Substitutions in a minibinder against a Clostridiaceae DUF5659 domain-containing protein

The binder covered a surface of the DUF5659 domain-containing protein made of a helix, adjoining strands and their loops, where hydrophobic side chains lay among charged, mostly basic ones. The 92-residue minibinder met it with its second and third helices and the loop between them. All structures and binding outcomes here were computed, and none was measured.

Target sequence: MNEERVVTSPVLAKSLLKKDYKIIDIRPNRHDKRLSVFVFNYKEGIDELIQEYRQKMIEKKESKIEVEL

Starting binder: MSRRRRREEEEEEESDEEFERLKKEFIKRFKRVLKRIYPKLKQKDPKKAEELAELMDARAKEIFEIVDTPKDLKEAYEILVQIFKKYAKKLQ

The two are predicted to dock like this:
């Protein structure tokens, strides 16, 4: 069972910290070792917040594409 | 009323300056930990010691940029120290 949640976005990580989620590790990004990923312990509510952030980023991308067209 | 509002804005700015001062202090504390342990690592494996020091410096920058309370600063410092000691142990 996966007790960890890996977060690659510093903006999302900051948001999670403000809601009292705890970082338990910082690891190298597999694709760019100069960057870090933030590892949070699983706690109720975290998956919903991650999904909300993911959805916001999708909507932001779609909005930018529409303006460019 | 406008006098009271101006004083509250000034107090808020002083708090931000105090937080930035505290952040710099924790960064200095972490660099002191690196300085103390680094010579032992360099003696064993200079290449990996250099890589670890550079990586920990980058990690410190990233985590200290995303915290904005004194409590989170202290926790960030403790996590960085724990991570550094974990990787340093693997080099030995």
């Amino acid at each position: 069972m996966n007790e960890e949640r890996v977060v690659t976005s510093p903006v999302l990580a900051k948001s999670l910290l403000k809601k009292d989620y705890k970082i338990i590790d910082i690891r190298p990004n597999r694709h760019d070792k100069r960057l870090s990923v933030f590892v949070f312990n699983y706690k109720e509510g975290i998956d919903e917040l991650i999904q909300e952030y993911r959805q916001k980023m999708i909507e932001k991308k779609e909005s930018k594409i529409e303006v460019e067209l | 009323m406008s006098r009271r509002r101006r004083r509250e804005e000034e107090e808020e700015e002083e708090s931000d300056e105090e937080f930035e001062r505290l952040k710099k202090e924790f960064i200095k504390r972490f660099k002191r930990v690196l300085k103390r342990i680094y010579p032992k690592l360099k003696q064993k494996d200079p290449k990996k010691a250099e890589e670890l020091a550079e990586l920990m410096d980058a990690r410190a920058k990233e985590i200290f940029e995303i915290v904005d309370t004194p409590k989170d600063l202290k926790e960030a410092y403790e996590i960085l120290v724990q991570i550094f000691k974990k990787y340093a142990k693997k080099l030995q």

Each trial modified the parent sequence, meaning the best design up to that point. Residues belong to the binder unless identified as the target's.

1. K71R and D72G altered helix 3, where K71 sat near the like charge of target K22 and D72 grazed target L17. Predicted affinity was about the same, and the parent sequence was kept. R71 still faced that positive charge, while G72 made no consistent contact.

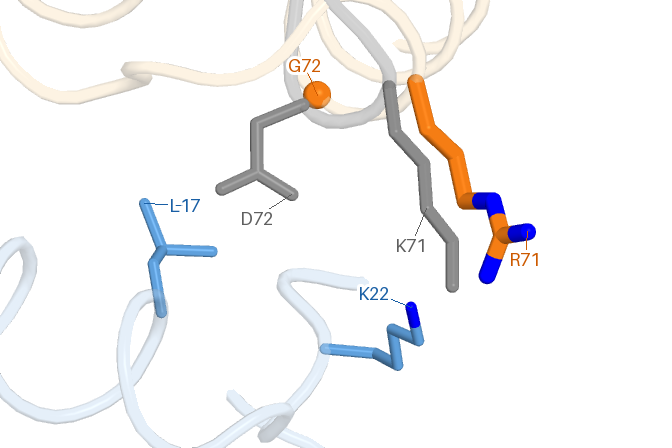
K71R and D72G beside target L17 and K22, with old side chains gray, new ones orange and target residues blue. These views use one predicted model apiece and draw its polar contacts as dashes; the text follows the consensus of the predictions, so the two can differ.

2. I66K replaced a helix 2 residue that nestled against target P10, A13, K14, L17 and F38. It was predicted to impair binding and was dropped. No reliable bound arrangement emerged, probably because this largely nonpolar pocket accommodated a long, charged side chain poorly.

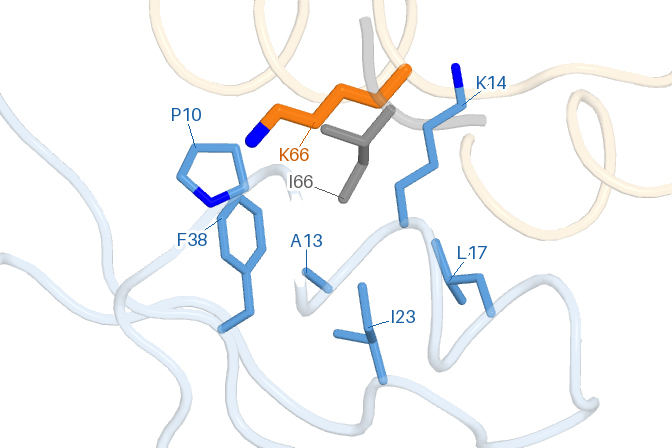
I66K laid onto the parent's pose, among target P10, A13, K14, L17 and F38.

3. L55W changed a helix 2 residue that brushed target K33, and D68Y changed a loop residue salt-bridged to target K18. Predicted binding held level, so neither was retained. W55 lay against target I26, R27 and P28, Y68 contacted target K18 and hydrogen-bonded to its backbone, and R59 reached target S36. These gains may have offset the lost salt bridge.

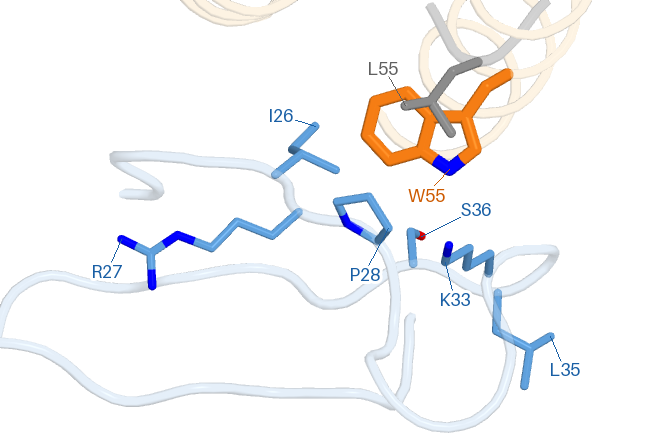
L55W near target I26, R27, P28 and K33.

4. D72F put an aromatic ring where the aspartate had only skimmed target L17. There was little change in predicted affinity, and the parent sequence stood. F72 rested on target L17 and K18, and E62 met target L35, but the added contacts brought no evident benefit.

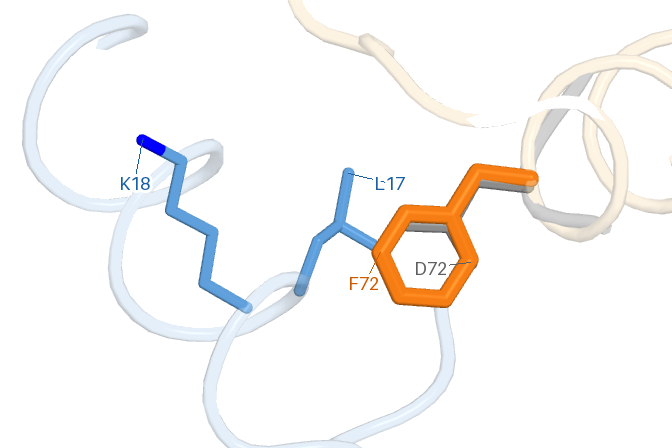
D72F beside target L17 and K18.

5. V67E introduced an acid at a loop position in marginal contact with target L17. Predicted affinity was lower, and valine stayed. The binder could not be placed with confidence. So slight an original contact did not explain the loss, though valine may have supported the loop's shape.

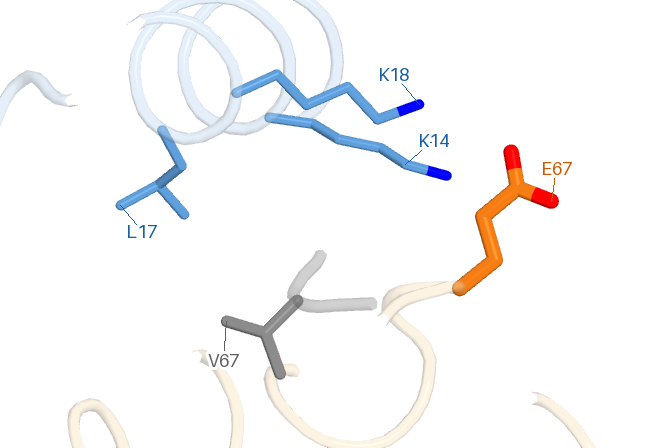
V67E laid onto the parent's pose, near target K14, L17 and K18.

6. A58T changed a helix 2 residue that just reached target R34, and I79L changed a helix 3 residue seated on target I23 and I26. The pair was predicted to improve binding, and both entered the parent sequence. T58 remained marginal, whereas L79 kept both contacts and added target I24. Leucine may have fitted that stretch better, but neither substitution was tested alone.

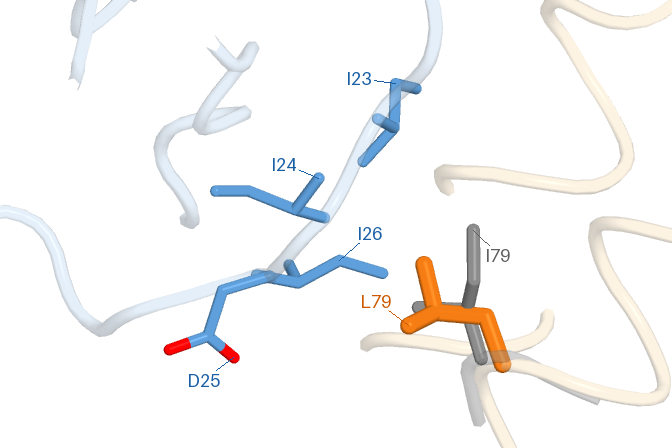
I79L against target I23, I24, D25 and I26.

7. R59T and I63M both fell in helix 2. R59 had lain along target I26 and P28 and hydrogen-bonded to target S36, while I63 had covered target I23 and I26. Together they lowered predicted affinity and were discarded. The complex became uncertain, perhaps because threonine lacked arginine's reach, although methionine could also have contributed.

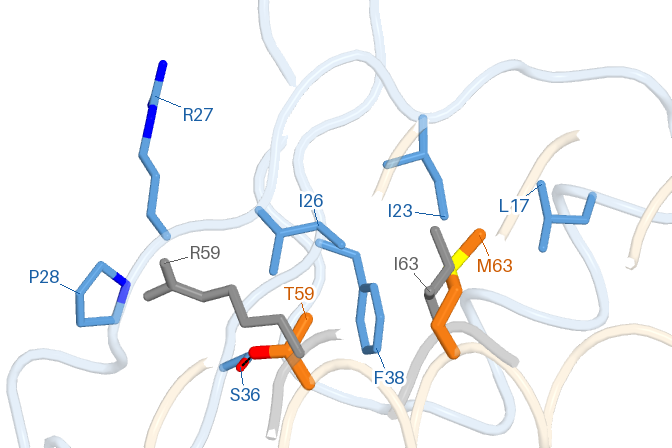
R59T and I63M with target I23, I26, P28 and S36.

8. I63N made the residue facing target I23 and I26 polar, and D68E lengthened the acid that by then paired with target K14 and K18. Predicted affinity was far lower, and neither was kept. No dependable binding mode was found. An amide against hydrophobic side chains was a plausible cause, but its effect could not be separated from that of D68E.

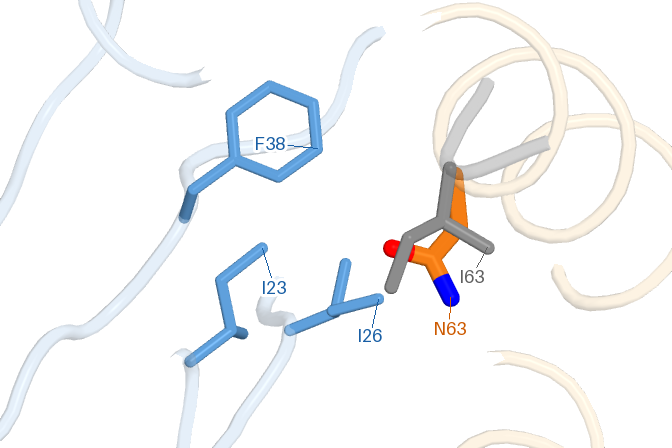
I63N facing target I23, I26 and F38.

9. I66F placed a larger hydrophobic residue in the pocket formed by target P10, A13, K14, L17 and F38. This was predicted to impair binding severely, so isoleucine remained. The binder had no well-defined position, suggesting that the rigid ring was too bulky or the wrong shape.

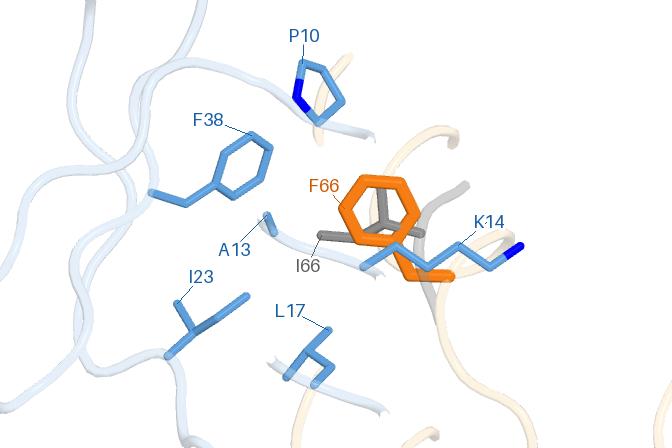
I66F among target P10, A13, K14, L17 and F38.

10. I66T offered the same target pocket a smaller, branched side chain bearing a hydroxyl. Predicted affinity fell steeply, leaving the parent sequence unchanged. The bound arrangement was again unreliable. Threonine probably underfilled the pocket while burying a polar group.

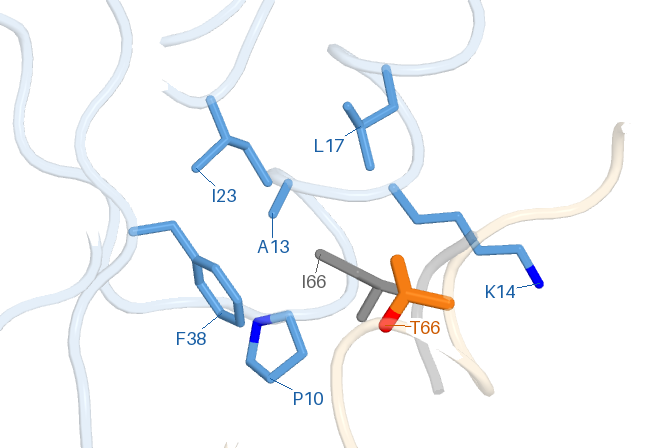
I66T among target P10, A13, K14, L17 and F38.

11. D68L exchanged the loop aspartate, salt-bridged to target K14 and K18, for a nonpolar residue. The substitution was predicted to impair binding and was set aside. Leucine still touched both lysines, so the lost charge pairing was the likely cost. Tyrosine had been tolerated here in trial 3, but it made a hydrogen bond and came with L55W.

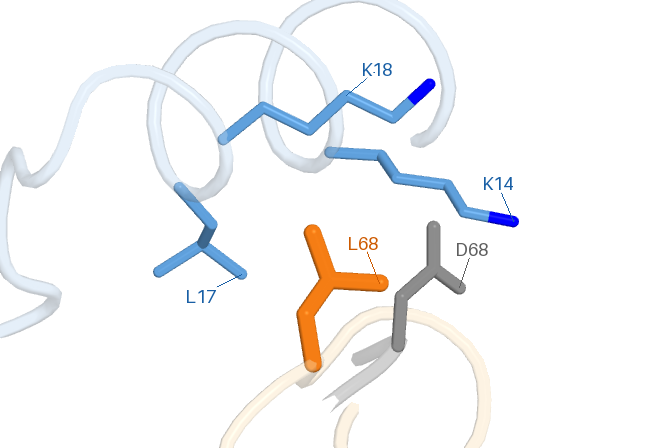
D68L beside target K14, L17 and K18.

12. E62N put a shorter, neutral amide in place of a helix 2 glutamate that touched and hydrogen-bonded to target S36. Predicted affinity was far higher, and N62 joined the parent sequence. It kept those interactions, hydrogen-bonded to the backbone of target R34 and contacted target L35. Elsewhere, L55 met target P28, T58 settled against target R34 and R59 bonded to the backbone of target I26, although E75 lost its salt bridge to target K22. Asparagine can donate hydrogen bonds as well as accept them, and its shorter reach may have drawn the helix closer.

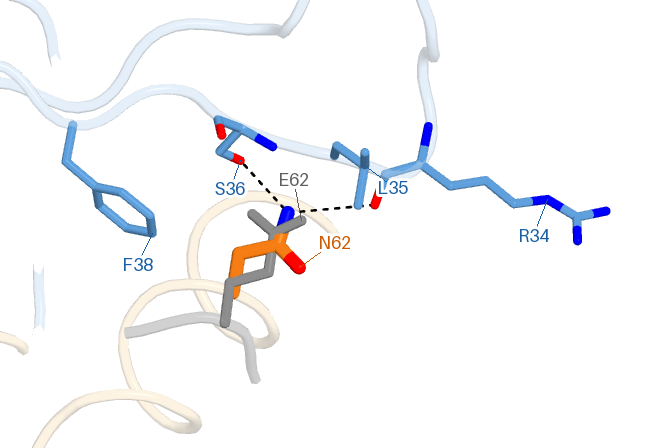
E62N with target R34, L35, S36 and F38.

13. I66V trimmed one carbon from the side chain held by target P10, A13, K14, L17 and F38. Lower predicted affinity ruled it out. Valine reached only target P10 and F38, and I83 lost contact with target D25. Hydrophobic character alone apparently did not suffice without filling the pocket.

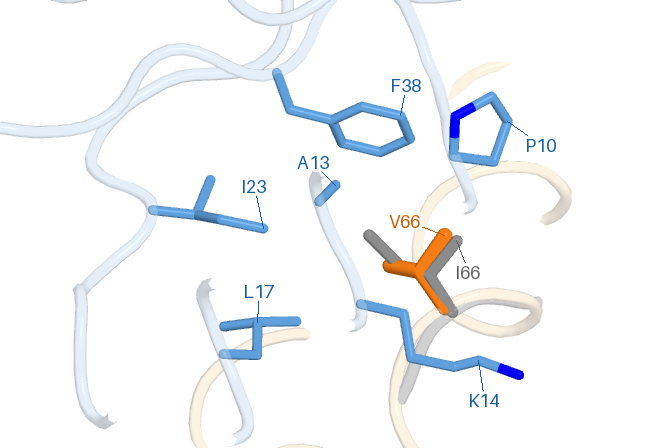
I66V among target P10, A13, K14, L17 and F38.

14. T58Y enlarged the residue resting on target R34, while I83V shortened a helix 3 residue lying against target D25 and I26. The combination was predicted to improve binding and was carried forward. Y58 stayed on target R34, V83 only grazed its former partners, and L80 lost contact with target I26. L55 gained target K33, and E75 regained its salt bridge to target K22, which also lay near K71 again. An aromatic ring can pack well against arginine, but the gain could not be assigned to either substitution.

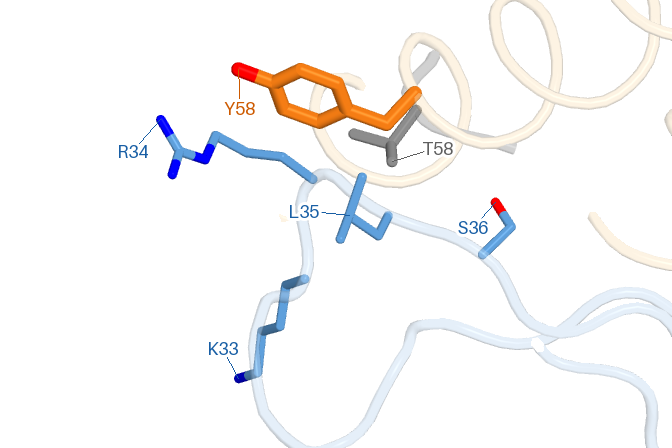
T58Y near target K33, R34, L35 and S36.

15. I63V shortened a side chain that now touched target I23, I26 and F38. Predicted binding was essentially unaffected, and the parent sequence was retained. Valine lost target I23 but held the other two, suggesting that this site was more forgiving than the pocket around I66.

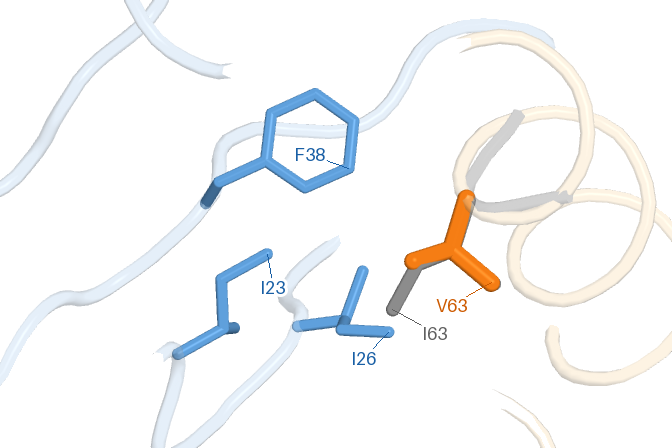
I63V facing target I23, I26 and F38.

16. I63L moved the branch point of the same residue over target I23, I26 and F38. With predicted affinity about equal, isoleucine stayed. Leucine also contacted only target I26 and F38, so aliphatic cover of those two seemed sufficient.

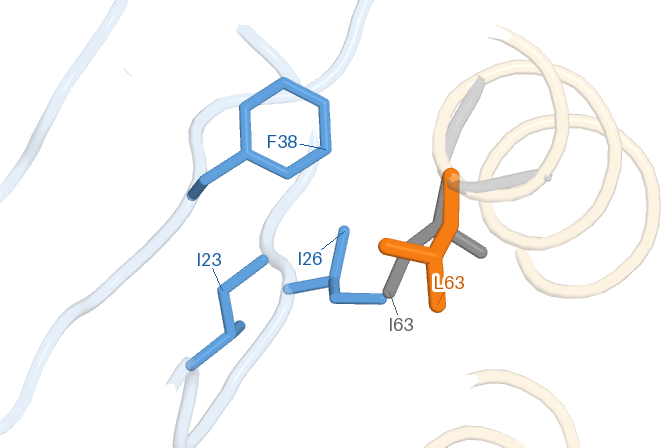
I63L facing target I23, I26 and F38.

17. I66Q brought a neutral amide to the site enclosed by target P10, A13, K14, L17 and F38. It was predicted to impair binding greatly and was not adopted. No convincing complex formed in the prediction, consistent with a pocket that disfavored polar groups whether charged or not.

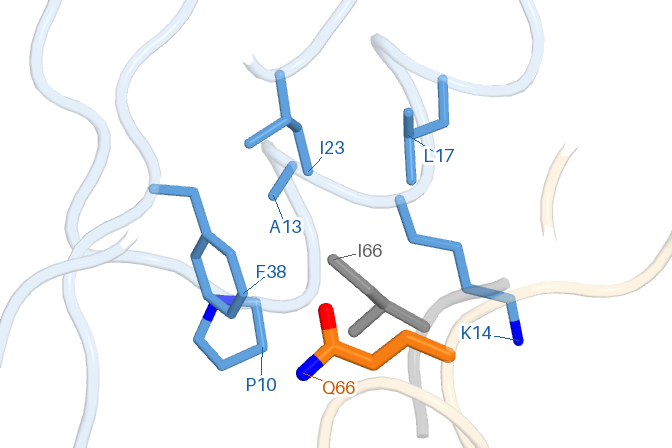
I66Q laid onto the parent's pose, among target P10, A13, K14, L17 and F38.

18. K86R swapped one basic residue for another at a helix 3 position salt-bridged to target D25. Predicted affinity hardly moved, and lysine was kept. Arginine preserved the bridge, so either positive group appeared adequate. Target K22 lost both its attraction to E75 and its proximity to K71, changes that may have cancelled.

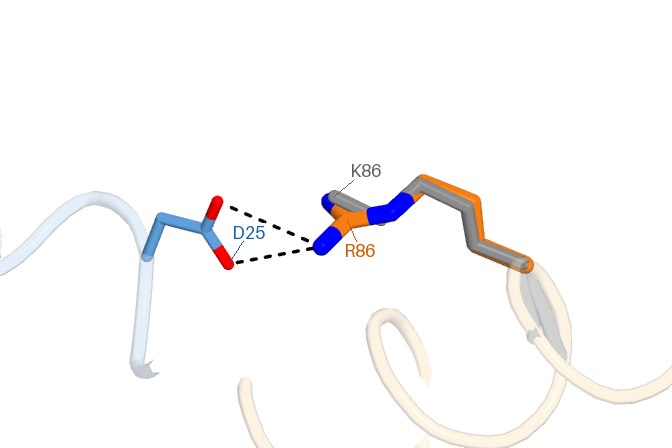
K86R beside target D25.

The best design came from trial 14 and carried A58Y, E62N, I79L and I83V relative to the start. Its predicted affinity was far higher than the starting binder's, and its interface was modelled with confidence.

Final binder: MSRRRRREEEEEEESDEEFERLKKEFIKRFKRVLKRIYPKLKQKDPKKAEELAELMDYRAKNIFEIVDTPKDLKEAYELLVQVFKKYAKKLQ

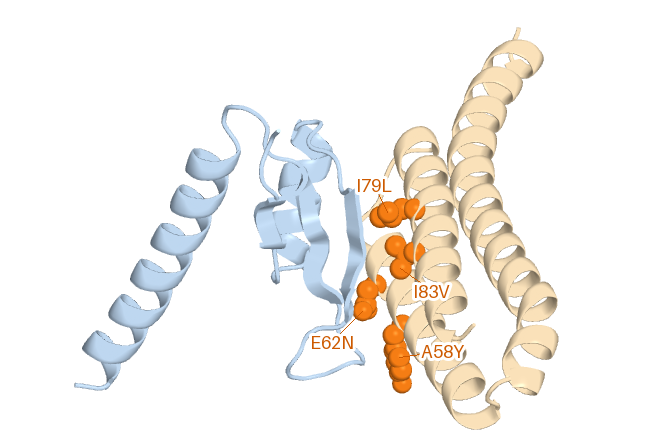
The final complex, with the target pale blue, the binder pale orange and side chains that differ from the start as orange spheres.

Overall, the predictions favored an aliphatic center with polar contacts around it. Position 66 was the most demanding of those tested: isoleucine suited the pocket of target P10, A13, K14, L17 and F38, and smaller, aromatic, polar and charged replacements all fared worse. Position 63 accepted isoleucine, valine or leucine over target I26 and F38. Leucine at 79, along target I23 to D25, and tyrosine at 58, on target R34, each arrived as half of a favorable pair.

Among the polar contacts, the clearest preference was for asparagine at 62, hydrogen-bonded to target S36 and the backbone of target R34. Beside it, R59 lay across target I26 to P28 and bonded to target S36 and the backbone of target K33 and L35. Complementary charges lined the rim, with D68 facing target K14 and K18, E75 facing target K22, and lysine or arginine at 86 facing target D25. The predictions argued against glutamate at 67, leucine at 68 and the pairs R59T with I63M and I63N with D68E, and they gave no clear reward for the aromatic residues tried at 55, 68 and 72.